Side-chain replacements in a nanobody against a Gordonia asplenii DUF4189 protein

The target is a DUF4189 domain-containing protein from Gordonia asplenii, and the sequence used may represent one domain of it: MNLNIKRALTGGLLAMAASGAMLVPAQASAASNHWGAISYSPSTHAWGTAINFSSAGDARYVAKDKCGQSDCQVMTLNDNCGALVRNTSTNAFWWAYAPTRTAARAQAFEFAGWNPNTVLLTSTCVGD

The site is built mostly from strands, with neighbouring helices and a short loop contributing. The binder is a nanobody (VHH) of 112 residues, which starts as: EVQLVESGGGLVQAGGSLRLSCVASGIILRLRQIAWYRQPPGNERDWVATIEDEFTDYADSVKGRFTVSRDNAKNTLYLQMNSLEPEDTATYYCWDNQRQIWGQGTLVTVSS

In silico complex, binder last:
Amino acid sequence: MNLNIKRALTGGLLAMAASGAMLVPAQASAASNHWGAISYSPSTHAWGTAINFSSAGDARYVAKDKCGQSDCQVMTLNDNCGALVRNTSTNAFWWAYAPTRTAARAQAFEFAGWNPNTVLLTSTCVGD
Amino acid sequence: EVQLVESGGGLVQAGGSLRLSCVASGIILRLRQIAWYRQPPGNERDWVATIEDEFTDYADSVKGRFTVSRDNAKNTLYLQMNSLEPEDTATYYCWDNQRQIWGQGTLVTVSS
Repeated sequence: MNLNIKRALTGGLLAMAASGAMLVPAQASAASNHWGAISYSPSTHAWGTAINFSSAGDARYVAKDKCGQSDCQVMTLNDNCGALVRNTSTNAFWWAYAPTRTAARAQAFEFAGWNPNTVLLTSTCVGD
Repeated sequence: EVQLVESGGGLVQAGGSLRLSCVASGIILRLRQIAWYRQPPGNERDWVATIEDEFTDYADSVKGRFTVSRDNAKNTLYLQMNSLEPEDTATYYCWDNQRQIWGQGTLVTVSS
């Protein structure tokens, strides 16, 4: 599980998400769609993702539903990127989030010690 | 140097309640996704609940009966278990996936 990267982000979206979003307004959808999630089942290795949701709860629910298993666990994304890796020999998994896709992937592999049996299962960013 | 220490297990009647604690040292729980698992006698460890920042998630078998929470000042994770059933009998562990570290576990026995 990720540690310092989660802390580096303010954690939640500021309520006014997009105070300056933009111009064309009405479609506040872009301004309010800051949430995503990755879900993973350690017992089956199934996974699911969701991005661009206006609430963390909805993003988490959709990712968990796509993962589709009773032991699906969830990592939440808030205007950032996530990555999920698994060691194919031990089936241990790690995930991370970070402001960029490259950083999230690197952090997930770093948590896994860059073990050569570790593979990327998925990576996604809010805004994709 | 990272340690997770569970406590609060014991014998309880069906329908009763218990609160388990997991005290952490060497990590800051608020910054981690930490999970509760349980191992029924003779069985594998099963996921129970996870807390990540302000978000919680539960296995279907415990939803509505168990609540996970965290006291950041004490660096302690809690599992409040209500409406306990004999099937909840297990050794309960907290788990830090990032470091792949288990606590030593605390036994909960639910009698009928």

Residues are numbered sequentially along each chain, not by an antibody scheme. On the target, the strands supply Trp35, Gln73 to Thr76, Ala92 to Trp95, and Tyr97. The helices supply Ala56, Arg60, Lys64 and Phe111, and the loop Ser70 to Cys72. All structures and effects described here are computed, not measured by experiment. Each mutant is made from, and compared with, the best design so far, called the reference.

F55L replaces a CDR2 phenylalanine that rests against target Ala56, Arg60 and Thr76. With the starting design as reference, predicted affinity decreases sharply. The mutant has no reliably modelled binding position, so its contacts cannot be read. Leucine is still hydrophobic, which suggests that this patch between helix and strand needs the breadth of a flat ring.

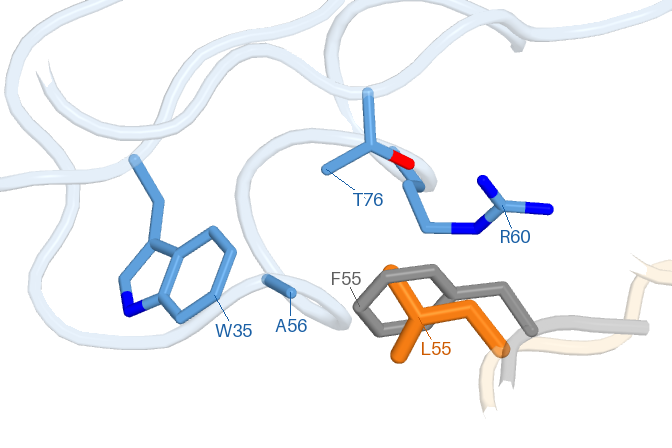
F55L is shown with target Trp35, Ala56, Arg60 and Thr76, with the old side chain in gray, the new one in orange and target residues in blue. Only one of the repeated predictions is pictured each time, with dashes for its possible hydrogen bonds; the discussion ignores those that don't recur across predictions.

Q98S shortens a CDR3 glutamine that lies against target Phe111 and makes a backbone hydrogen bond to target Trp94. The Q98S variant is predicted to bind the target much worse. Its placement is uncertain. Serine could in principle make the same backbone bond, so the likelier loss is the longer side chain's packing against Phe111.

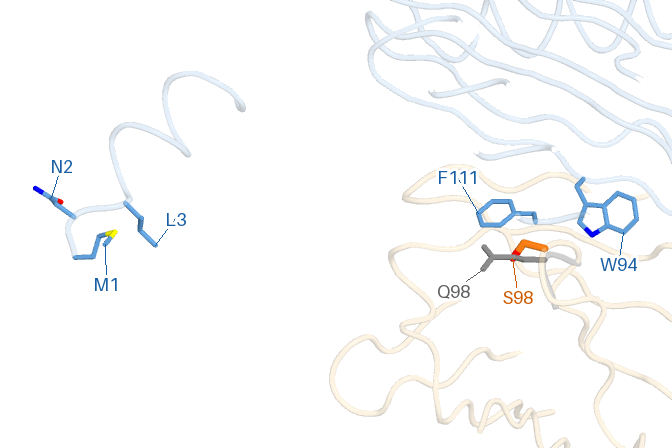
Q98S is shown with target Met1, Asn2, Leu3, Trp94 and Phe111.

F55V puts a small, branched side chain where the binder's ring meets target Ala56, Arg60 and Thr76. This replacement greatly weakens predicted affinity. No dependable complex emerges, and as with leucine, an aliphatic group probably cannot cover the surface that the ring does.

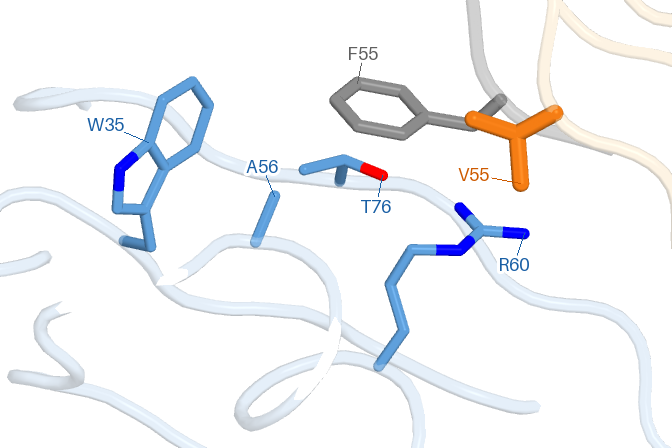
F55V is shown with target Trp35, Ala56, Arg60 and Thr76.

N97M changes a CDR3 asparagine that sits against target Phe93 and hydrogen-bonds to its backbone. Computed affinity for the target falls steeply following N97M. The mutant cannot be placed with confidence. Methionine is longer and has no amide, so it plausibly spoils a close polar fit against the target strand.

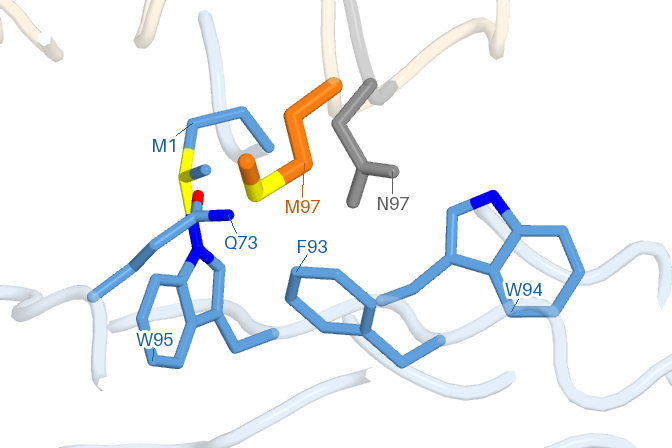
The N97M mutant is laid onto the reference's pose, with target Met1, Gln73, Phe93, Trp94 and Trp95.

R32K exchanges one positive residue for another in CDR1, where the arginine has no lasting contact with the target. The R32K variant is predicted to bind better, and it becomes the reference. Lys32 makes no lasting contact either, although binder Asp53 gains a hydrogen bond to target Tyr97. The effect may be indirect, through the way the loops settle, and the contacts do not establish that the new bond is responsible.

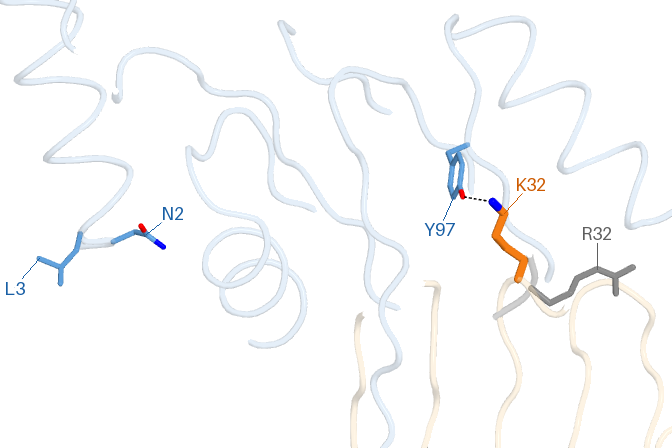
R32K is shown with target Asn2, Leu3 and Tyr97.

Q100L, made with Lys32 in place, replaces a CDR3 glutamine that leans on target Trp94. It weakens modelled affinity by a wide margin. The mutant has no trustworthy binding position. Leucine might seem a natural partner for tryptophan, but the glutamine's polar tip or unbranched shape may matter to this contact or to the conformation of CDR3.

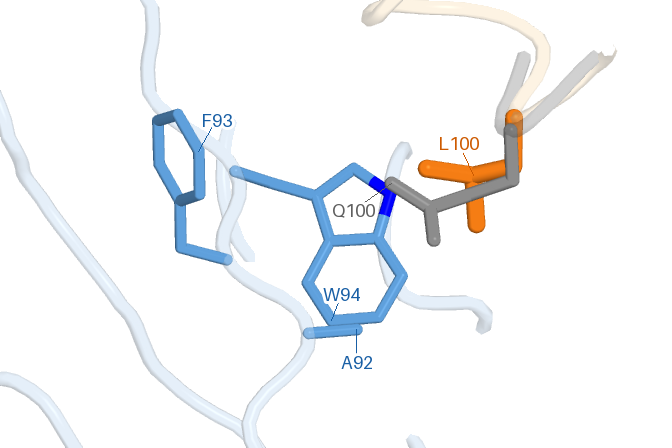
The Q100L mutant is laid onto the reference's pose, with target Ala92, Phe93 and Trp94.

F55V is now made in the Lys32 background, where the binder's phenylalanine touches target Trp35 as well as Ala56, Arg60 and Thr76. Predicted affinity decreases greatly relative to the reference. The complex is again uncertain, and the apparent need for a large ring holds in both backgrounds.

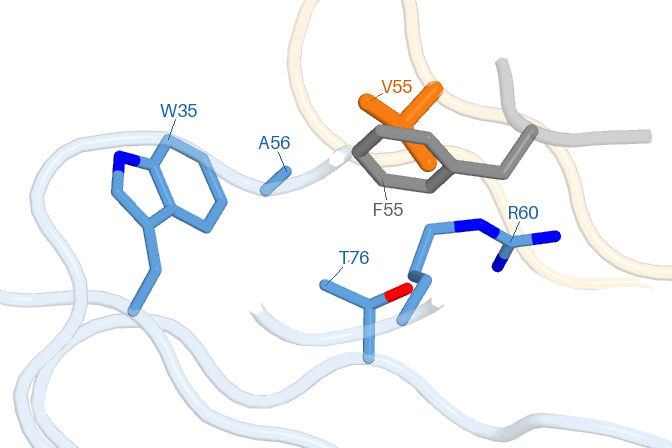
F55V is shown beside target Trp35, Ala56, Arg60 and Thr76.

Q33Y replaces a CDR1 glutamine that hydrogen-bonds to the backbone of target Val74 and to target Trp95, against which it also packs. The Q33Y variant is expected to bind worse. Tyr33 still lies against that tryptophan, but its hydrogen bond goes to target Gln73. Around target Phe93, the binder's own Trp95 gains packing, binder Asn97 loses it, and binder Gln100 gains a hydrogen bond to the backbone. The bulky ring seems to disturb CDR3, and the new contacts apparently do not make up for the old.

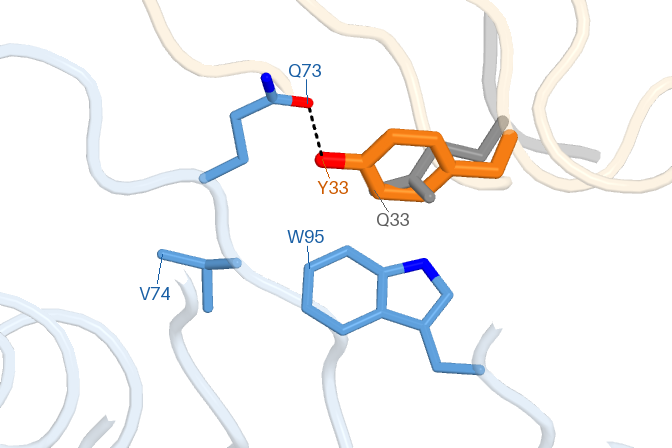
Q33Y is shown with target Gln73, Val74 and Trp95.

N97A trims to a methyl group the binder asparagine that touches target Phe93 and bonds to its backbone. The replacement severely weakens predicted affinity. No reliable arrangement is found. Since a small side chain fares badly too, excess bulk is unlikely to be the whole explanation for methionine, and the asparagine itself appears to contribute.

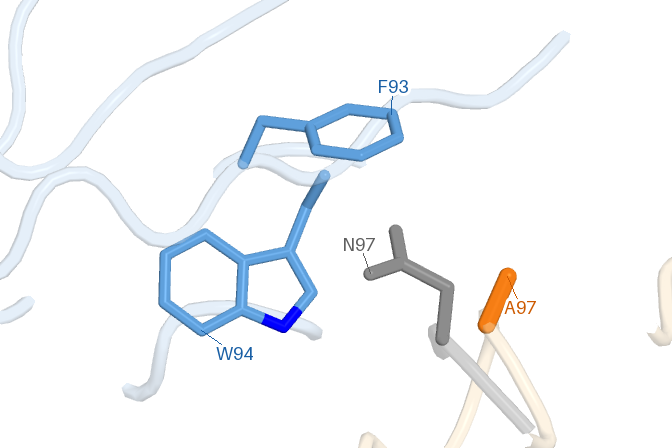
The N97A mutant is laid onto the reference's pose, with target Phe93 and Trp94.

K32I puts a branched hydrophobic residue in place of the CDR1 lysine, which has no persistent target contact. Predicted affinity increases following K32I, and this mutant becomes the reference. Ile32 likewise forms no persistent contact, and the hydrogen bond from binder Asp53 to target Tyr97 disappears, so that bond looks dispensable. The contacts do not explain the gain. One possibility is that a progressively shorter side chain, from arginine to lysine to isoleucine, helps CDR1 position the adjacent Gln33.

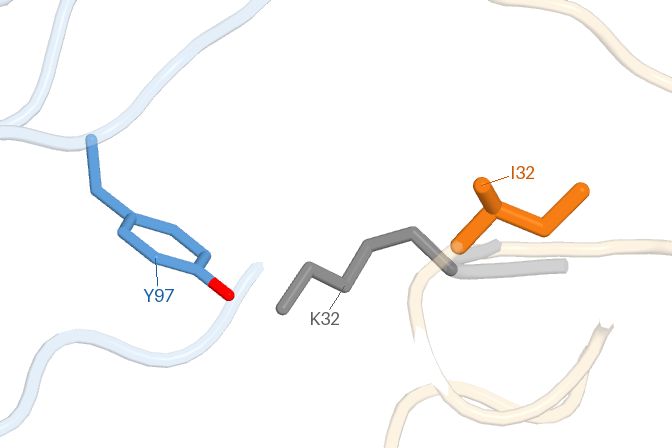
K32I is shown with target Tyr97.

E52S, made with Ile32 in place, shortens a CDR2 glutamate that forms a salt bridge with target Arg60, lies against Met75, and hydrogen-bonds to both the side chain and backbone of Thr76. The E52S variant is predicted to bind far worse. Ser52 has no stable hold on the target. Binder Gln33 also loses its bond to target Val74, while target Lys64 loses its salt bridge with binder Asp57 and is no longer near the like-charged binder Lys63. Such widespread changes suggest that the glutamate's reach and charge anchor the orientation of the whole nanobody.

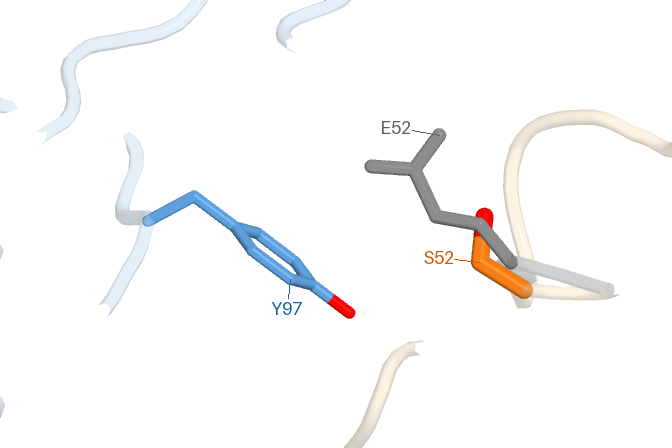
E52S is shown with target Tyr97, with the reference binder laid onto the mutant's pose.

Q33N keeps the amide but removes a methylene from the binder glutamine that links the target's Val74 backbone and Trp95. It weakens computed affinity greatly. Asn33 only grazes target Trp95, and the hydrogen bonds are gone. The same chemical group on a shorter stem probably cannot reach its partners.

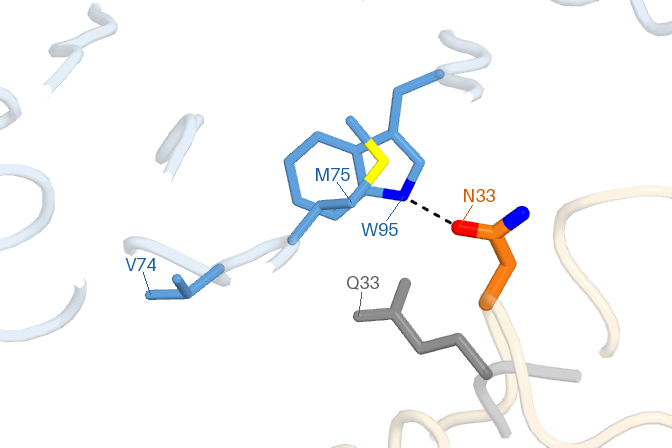
Q33N is shown with target Val74, Met75 and Trp95.

Q33L puts a nonpolar side chain in place of the same glutamine, between target Val74 and Trp95. Modelled affinity drops steeply against the reference. Leu33 keeps the packing against target Trp95 but makes no hydrogen bonds, and binder Glu52 gains packing against target Thr76. Contact with the tryptophan seems insufficient alone. Tyrosine, which keeps a polar link to the target strand, costs less, consistent with a need for both reach and hydrogen bonding.

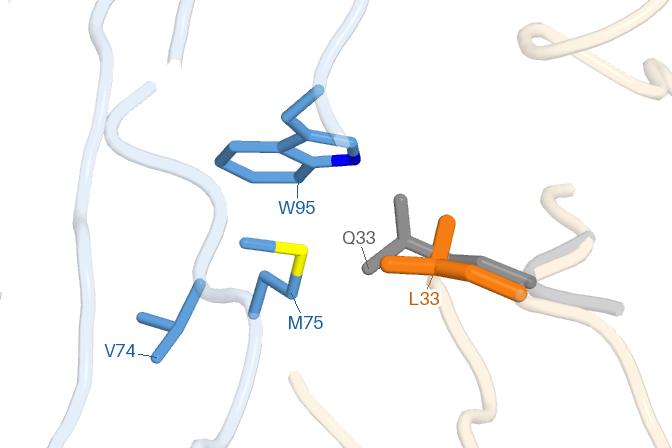
Q33L is shown with target Val74, Met75 and Trp95.

Y58L replaces a CDR2 tyrosine that only brushes target Lys64. The Y58L variant is predicted to bind about as well, and the reference is unchanged. Leu58 has the same marginal contact, so the ring and hydroxyl probably add little at this edge of the interface.

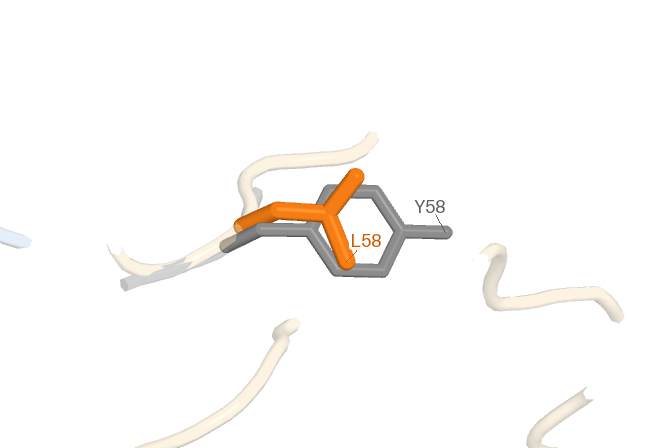
Y58L is shown with no target residue close enough to be drawn.

N97F brings an aromatic ring to the binder position where asparagine meets target Phe93 and its backbone. This strongly weakens predicted affinity. Phe97 does not pair with Phe93 and makes only glancing contact with target Trp95. Binder Gln98 loses its backbone bond to target Trp94, and binder Phe55 its packing against target Thr76. The ring likely does not fit, shifting the interface as far away as CDR2.

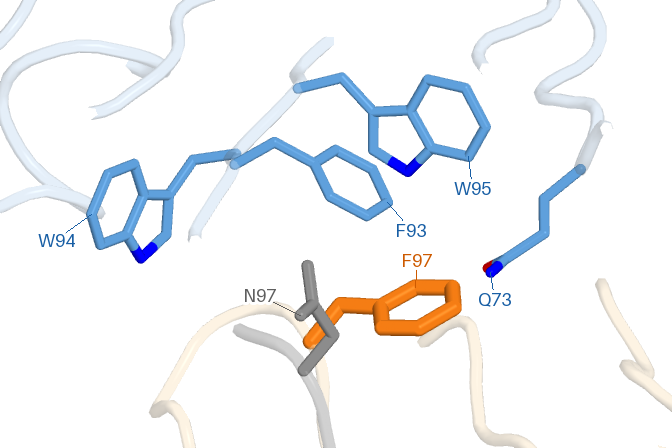
N97F is shown with target Gln73, Phe93, Trp94 and Trp95.

N97P substitutes proline for that asparagine, the hydrogen-bond partner of the target's Phe93 backbone. Expected affinity decreases sharply following N97P. The modelled complex is too uncertain to interpret. Proline removes the side-chain amide and restricts the backbone, and either could upset the fit of CDR3 against the strand.

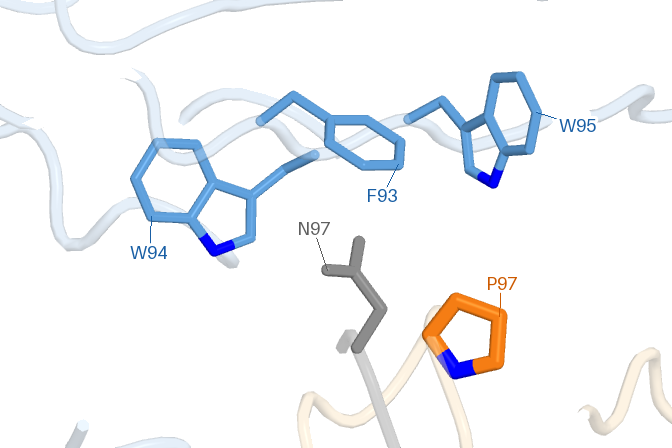
N97P is shown with target Phe93, Trp94 and Trp95.

Y58N places a small polar residue where the binder's tyrosine lightly touches target Lys64. The Y58N variant binds about as well as the reference in the prediction, and it is not carried forward. Asn58 also just skims Lys64. Similar outcomes for aromatic, aliphatic and polar side chains suggest that the target asks little of this position.

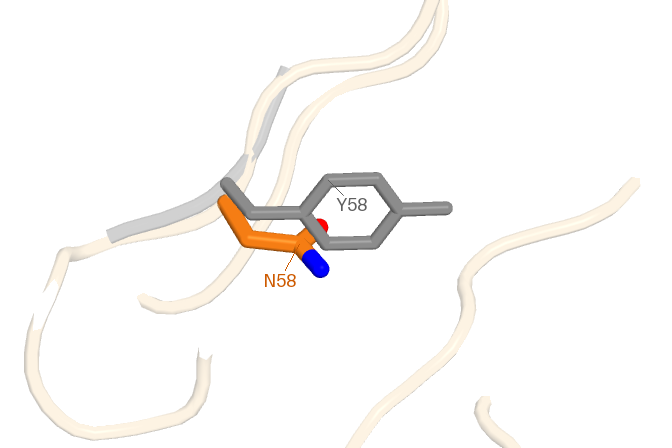
Y58N is shown without target residues, as none lies near enough to be drawn.

N97Q adds a methylene to the binder asparagine that packs against target Phe93 and bonds to its backbone. The replacement greatly weakens predicted affinity. Gln97 nevertheless keeps both interactions, binder Gln100 gains a bond to the same backbone, and binder Glu52 gains packing against target Thr76. These contacts do not account for the loss. The longer side chain may keep its bond only at the price of strain or a less exact fit.

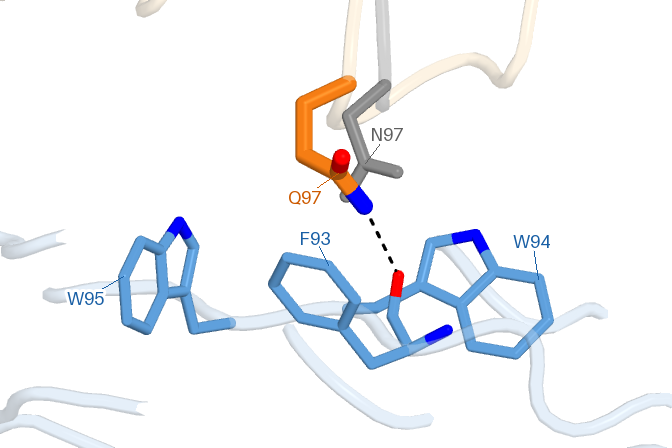
N97Q is shown with target Phe93, Trp94 and Trp95.

The best design overall differs from the start only by R32I, reached through R32K and then K32I. It is predicted to bind far better than the starting design, and its interface is modelled with confidence. Its sequence is: EVQLVESGGGLVQAGGSLRLSCVASGIILRLIQIAWYRQPPGNERDWVATIEDEFTDYADSVKGRFTVSRDNAKNTLYLQMNSLEPEDTATYYCWDNQRQIWGQGTLVTVSS

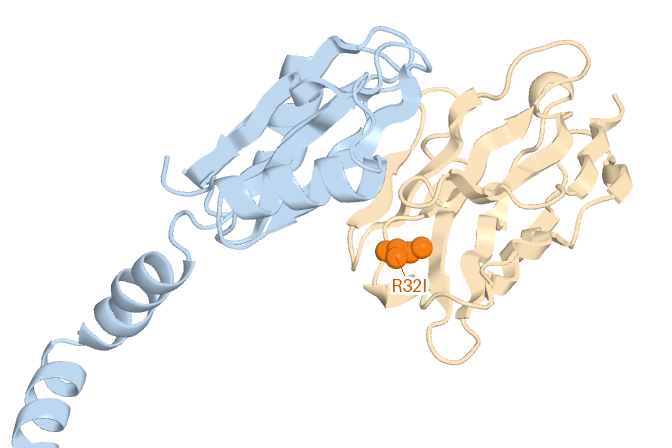
The whole final complex is shown with the target in pale blue, the binder in pale orange and the R32I side chain as orange spheres.

The predictions favor a binder that meets this target's strand backbones with polar side chains of closely matched length. Binder position 33 calls for glutamine, reaching target Val74 and Trp95. Position 52 calls for glutamate, joining target Thr76 and Arg60, and position 97 for asparagine against target Phe93. Packing comes from the ring of binder Phe55 against target Trp35, Ala56, Arg60 and Thr76, and from binder Gln98 and Gln100 against target Phe111 and Trp94 respectively. Binder framework residues Tyr37 and Trp47 contact target Gln73, with Trp47 also on Asp71, and binder Asp57 pairs with target Lys64, which lies near the like charge of binder Lys63. These four binder positions are untested, so their weight is unknown.

The predictions argue against aliphatic substitutes for binder Phe55, against serine at 52 or 98, and against trading the amides at 33, 97 or 100 for hydrophobic groups, however aromatic the facing target surface looks. Even exchanging asparagine and glutamine is costly at 33 and 97. Binder position 58 accepts varied side chains without predicted benefit. The predicted gains come at position 32, beside the contact residues, where isoleucine is favored over lysine and lysine over arginine.